Designing a nanobody against a YqgF/RNase H-like protein

The target is a YqgF/RNase H-like domain-containing protein from Candidatus Peregrinibacteria.

Target sequence: MSSPTVLGFDIGTRHTGVAIAFADSGMAVTKDTIDHTSNEELLASIGALVAQHHVKHCILGLPRLPGGEEGGQAAFVRSIGDKLAQKGMKVSYIDERYTTARNSQYDGNAAAACSILTIYLERTKNLT

Starting nanobody, numbered sequentially along the chain: EVQLVESGGGLVQAGGSLRLSCVASGITLSDDIMAWYRQPPGNERDWVATIVDGYTYYADSVKGRFTVSRDNAKNTLYLQMNSLEPEDTATYYCWDNDNDIWGQGTLVTVSS

All structures and binding changes here are computational predictions, not experimental observations.

The first round makes the substitution D53N in the binder's CDR2. With D53N, the binder is predicted to hold the target more firmly. Asp53 only grazes target Lys87, whereas Asn53 hydrogen bonds to target Glu40. A neutral amide probably suits this acidic neighbor better than a second carboxylate does. Binder Asn97 also gains a hydrogen bond to target Lys56, while binder Ile33 loses contact with Lys87. This variant becomes the reference, the best design so far, on which the next substitution is made.

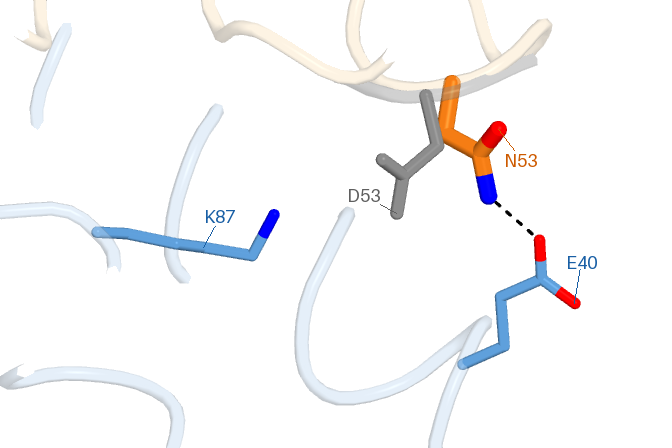
D53N is shown with the old side chain in gray, the new one in orange, and target Glu40 and Lys87 in blue. Each close-up shows one of several predicted models, with close polar atoms joined by dashes; a bond that most other predictions lack is treated as absent in the text.

The I33W variant, altered in CDR1, is built from the reference. It is predicted to be the stronger binder. Ile33 lies against target Gly47, and Trp33 covers both Gly47 and Lys87. Glycine leaves an open patch on a helix, which a broad ring can plausibly fill while reaching the hydrocarbon stem of the lysine. Binder Asp98 and Asp100 gain salt bridges to target Lys87 and Lys56, respectively, although Asn97 loses its hydrogen bonds to Lys56. I33W is carried forward.

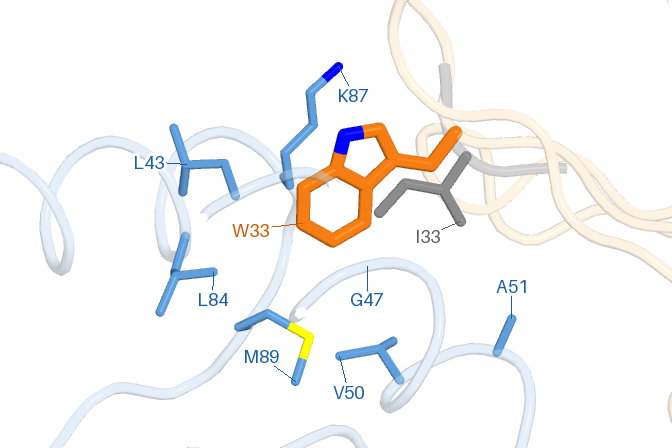
I33W is shown with target Leu43, Gly47, Leu84 and Lys87.

In this binder, W33Y sharply reduces predicted binding. The variant cannot be placed reliably on the target, so there are no new contacts to compare with those of Trp33 at target Gly47 and Lys87. Being aromatic is evidently not enough, perhaps because the narrower ring and its hydroxyl fit this patch poorly. Trp33 stays.

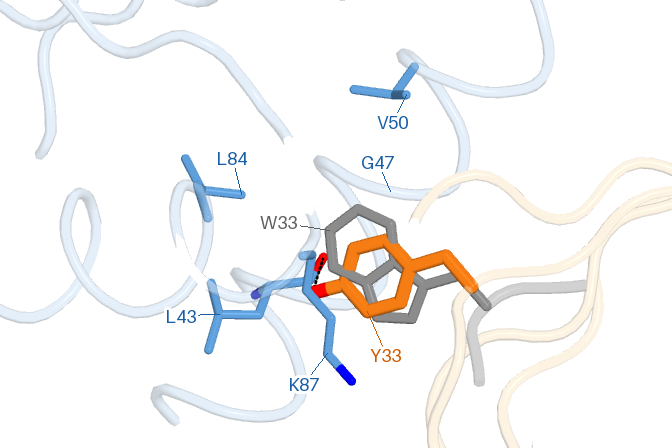
W33Y is shown with target Leu43, Gly47, Leu84 and Lys87.

With W33T, the binder is expected to hold the target far less firmly. Again, no dependable bound arrangement emerges. Threonine is probably too short to span target Gly47 and Lys87. Since isoleucine did support a complex, the polar hydroxyl may matter as well as size. The reference is unchanged.

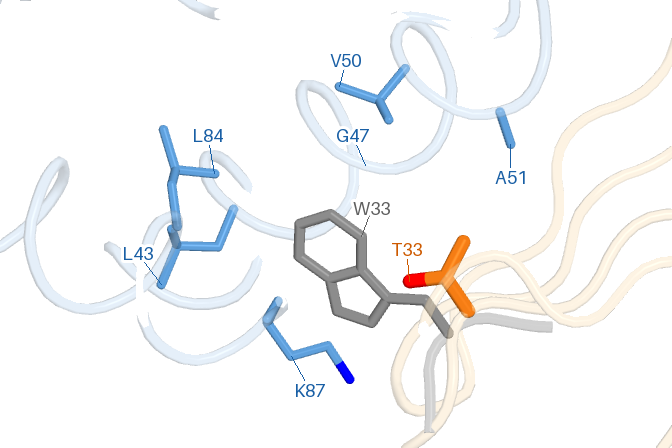
W33T is shown with target Gly47, Val50, Ala51 and Lys87.

The next round builds V52P, in CDR2, from the reference. It is the stronger binder in the prediction. Pro52 rests on target Ala44 and Gly47 just as Val52 does, so the differences lie elsewhere. Binder Trp33 now also reaches target Leu43 and Leu84, binder Tyr37 trades packing for a hydrogen bond with target His54, and binder Tyr57 loses contact with target Ser45. Proline restricts the backbone and may set the loop in a shape that lets Trp33 settle further in. V52P joins the reference.

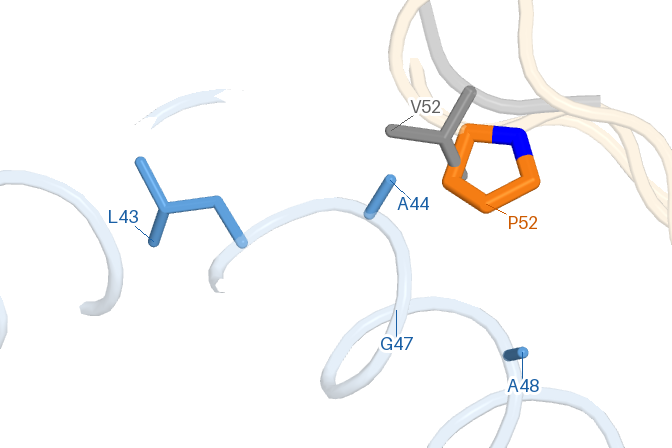
V52P is shown with target Leu43, Ala44, Gly47 and Ala48.

In this binder, N53R greatly reduces computed binding. Asn53 hydrogen bonds to both the side chain and the backbone of target Glu40, but Arg53 finds no lasting partner. Binder Asp32 and Trp33 gain contacts, while binder Asp31, Tyr37 and Thr50 lose interactions with target Lys87, His54 and Ala51, respectively. A nearby opposite charge does not guarantee a salt bridge, and arginine may simply be too long here. Asn53 is retained.

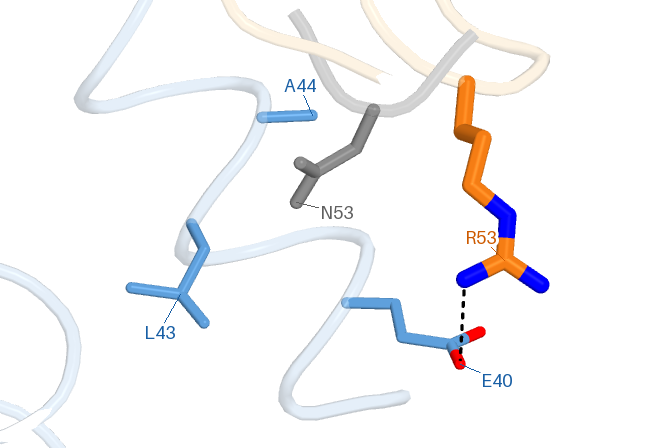
N53R is shown with target Glu40, Leu43 and Ala44.

With Y57N in CDR2, the binder is predicted to grip the target much less firmly. Tyr57 lies across target Ala44 and Ala48, a helical turn apart, and the variant has no trustworthy placement. Those alanines offer a low, nonpolar surface that a flat ring can cover and a short amide probably cannot. Tyr57 stays.

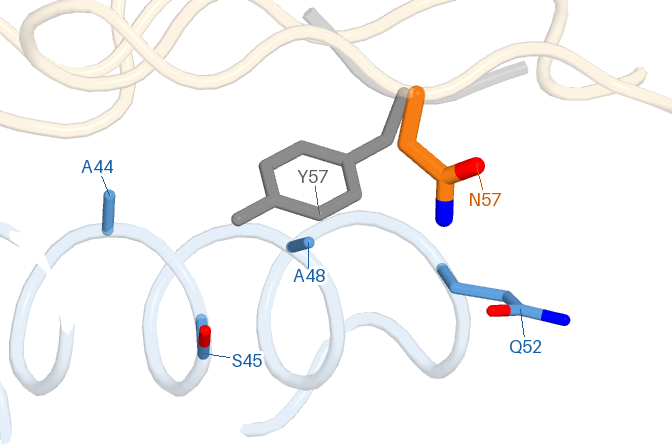
Y57N is shown with target Ala44, Ser45, Ala48 and Gln52.

The D98N variant changes CDR3 of the reference. It is predicted to be neither appreciably stronger nor weaker. Asn98 keeps the packing against target Lys87 but gives up the salt bridge. Binder Trp33 picks up target Ile46, and binder Asp100 adds packing against target Lys56. These gains may compensate, or the salt bridge may be worth little in competition with water. The substitution is not adopted in this round.

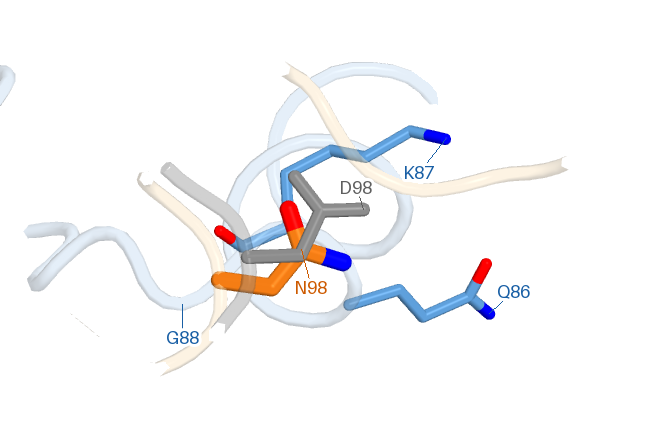
D98N is shown with target Gln86, Lys87 and Gly88.

In this binder, the CDR2 substitution Y55G strongly reduces modelled binding. Tyr55 lies against target Glu41 and Ala44, whereas Gly55 hardly reaches Ala44. Binder Trp33 gains target Val50 but loses Leu43 and Leu84, and binder Asn53 loses its hydrogen bond to the Glu40 backbone. Removing the side chain probably both uncovers the helix and loosens the loop. Tyr55 remains.

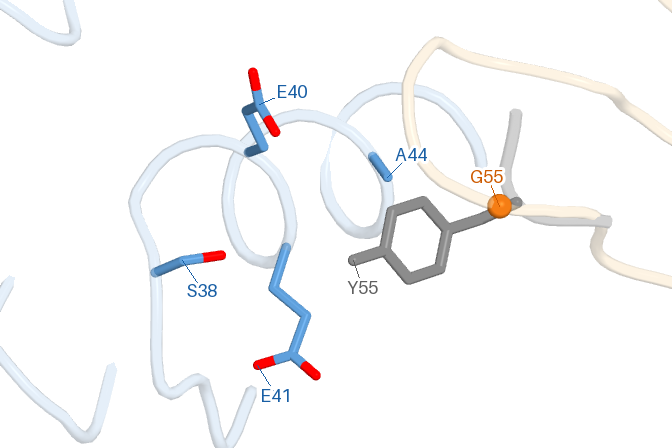
Y55G is shown with target Glu40, Glu41 and Ala44.

With P52W, the binder is expected to hold the target far less firmly. Pro52 sits on target Ala44 and Gly47, while Trp52 leaves Gly47 and spreads over Glu40, Leu43, Ala44 and Lys87. Despite some gains elsewhere, binder Trp33 loses target Leu43, Tyr37 loses its hydrogen bond to His54, and Thr50 loses Ala51. The added bulk seems to compete with Trp33 and disturb the overall fit, so touching more of the target need not help. Pro52 is kept.

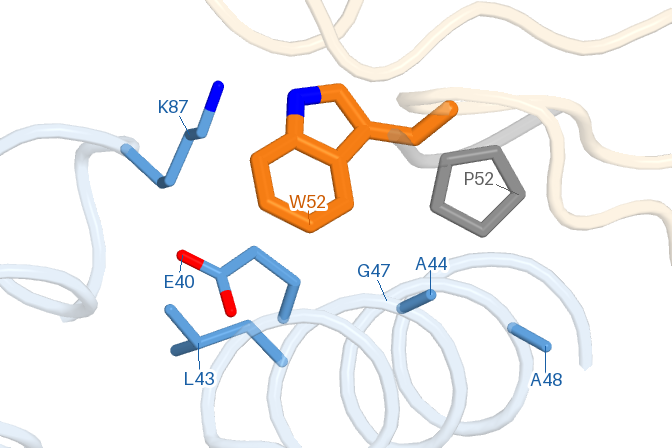
P52W is shown with target Glu40, Leu43, Ala44, Gly47 and Lys87.

The S30E/D98N/D100Q variant combines a CDR1 substitution with two in CDR3 of the reference. It is predicted to be the stronger binder. Neither Ser30 nor Glu30 makes a lasting target contact. Asn98 stays against target Lys87, exchanging the salt bridge for a hydrogen bond between the two backbones. Gln100 gives up the salt bridge to target Lys56 and only brushes Lys56 and Gly88.

Elsewhere, binder Trp33, Tyr37 and Asn53 gain packing with target Ile46, His54 and Ala44, respectively, while binder Tyr55 loses Glu41 and Trp95 loses Ala51. D98N alone made no clear difference, and the other two are not tested singly, so no one substitution can take the credit. All three are carried forward.

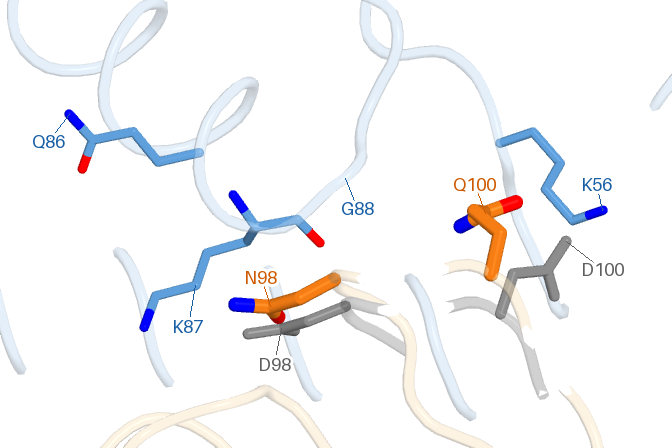
D98N and D100Q are shown with target Lys56, Gln86, Lys87 and Gly88.

In this binder, Y55P severely reduces predicted binding. Tyr55 now touches only target Ala44, yet replacing it with proline leaves no credible complex. Proline lacks a backbone NH and permits few backbone angles, which may be incompatible with this part of the loop. The reference stands.

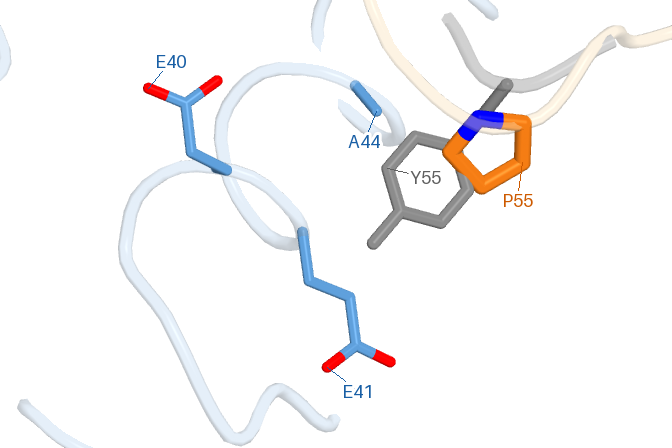
Y55P, laid onto the earlier design's pose, is shown with target Glu40, Glu41 and Ala44.

With Y55N, the binder is predicted to hold the target about as firmly. Asn55 takes over the contact with target Ala44. Binder Asn53 loses its own packing there, and binder Trp33 gains target Val50. An aromatic ring appears unnecessary at position 55, but with no clear gain the reference keeps Tyr55.

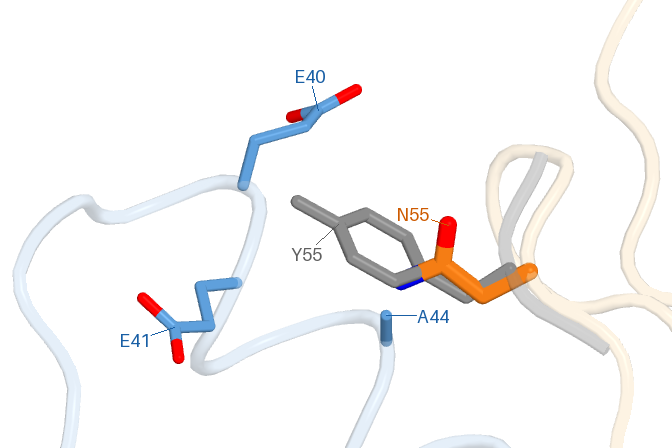
Y55N is shown with target Glu40, Glu41 and Ala44.

The Y55L variant is also built from the reference. Its computed binding is neither clearly stronger nor weaker. Leu55 meets target Ala44 as tyrosine does, and other contacts are unchanged. Aromatic, polar and aliphatic side chains all serve, whereas glycine and proline do not, suggesting that the position needs ordinary backbone behavior and some cover for Ala44. Tyr55 stays.

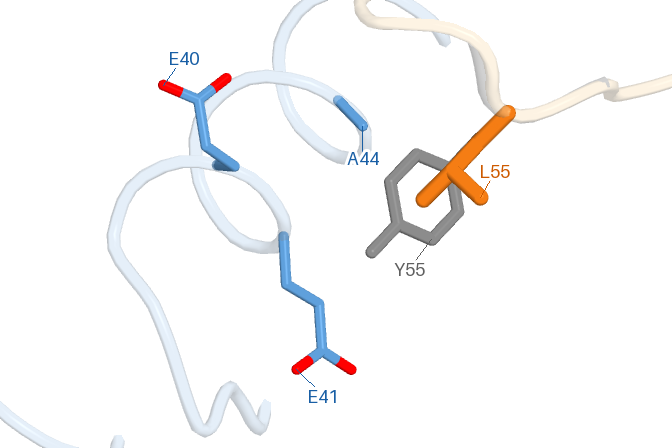
Y55L is shown with target Glu40, Glu41 and Ala44.

In this binder, P52V, which restores the starting residue, reduces predicted binding. Val52 keeps the contacts with target Ala44 and Gly47. However, binder Trp33 loses target Ile46, and binder Asn53 loses Ala44 and its hydrogen bond to the Glu40 side chain. This supports the inference that proline helps by positioning its neighbors. Pro52 is retained.

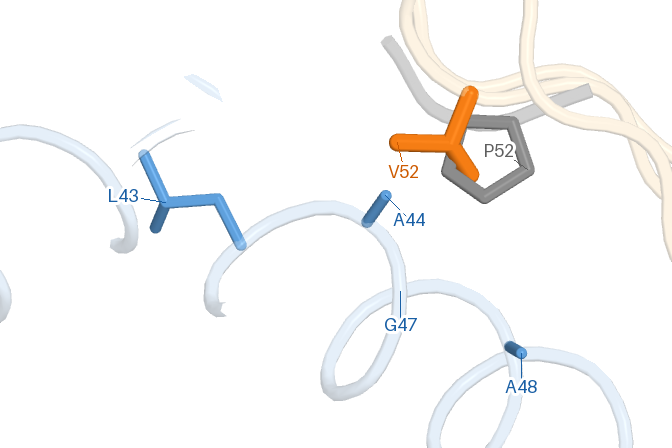
P52V is shown with target Leu43, Ala44, Gly47 and Ala48.

With W33R, the binder is expected to hold the target much less firmly. Trp33 contacts target Leu43, Ile46, Gly47, Leu84 and Lys87, while the arginine variant cannot be positioned with any certainty. A flexible, positive side chain is probably a poor match for a largely nonpolar patch bordered by a lysine. Trp33 stays.

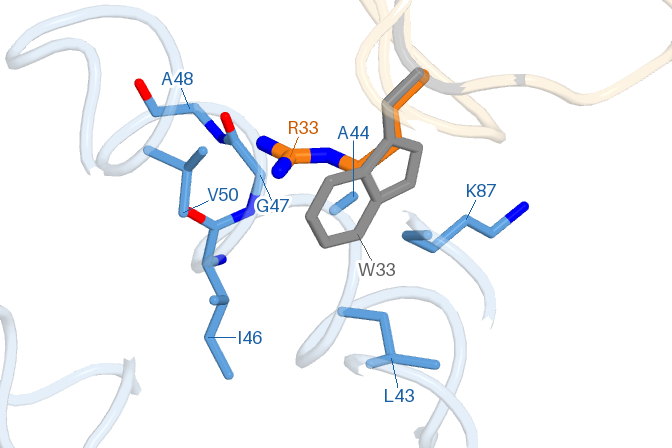
W33R, laid onto the earlier design's pose, is shown with target Leu43, Ile46, Gly47 and Lys87.

The best design overall is therefore S30E/I33W/V52P/D53N/D98N/D100Q. It is predicted to bind far more strongly than the starting nanobody, and its interface is modelled with confidence.

Final sequence: EVQLVESGGGLVQAGGSLRLSCVASGITLEDDWMAWYRQPPGNERDWVATIPNGYTYYADSVKGRFTVSRDNAKNTLYLQMNSLEPEDTATYYCWDNNNQIWGQGTLVTVSS

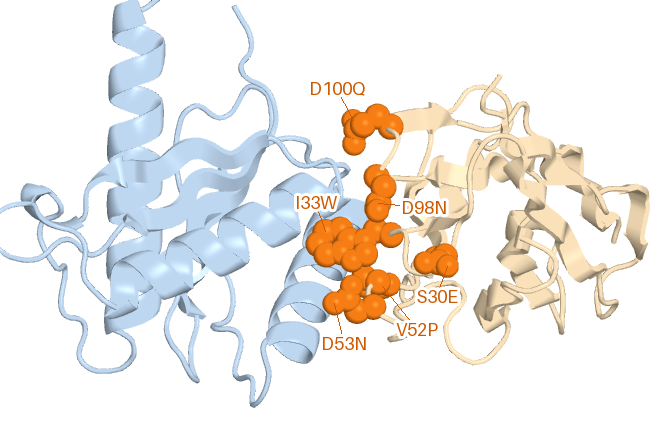
The whole final complex is shown with the target in pale blue, the binder in pale orange, and the side chains that differ from the start as orange spheres.

The predictions favor a binder that closely covers the target helix running through Glu40 to Gln52 and reaches across to Leu84 and Lys87. Binder position 33 does best with tryptophan, whose broad ring covers Gly47 and the surrounding nonpolar side chains. Position 52 favors a compact, rigid proline over Ala44 and Gly47, position 53 a neutral asparagine that hydrogen bonds to Glu40, and position 57 a tyrosine across Ala44 and Ala48. Position 55 is more tolerant, accepting tyrosine, leucine or asparagine.

Around this core, binder Tyr37, Trp47, Thr50, Trp95 and Trp102 meet the target stretch from Ala48 to Lys56, and Asp31 and Asn97 engage target Lys87, although none of these positions is varied. Neutral amides serve at 98 and 100 in combination with Glu30, so salt bridges from those positions appear dispensable. The predictions argue against tyrosine, threonine or arginine at 33, the bulk of tryptophan at 52, aspartate or arginine at 53, glycine or proline at 55, and a short amide at 57.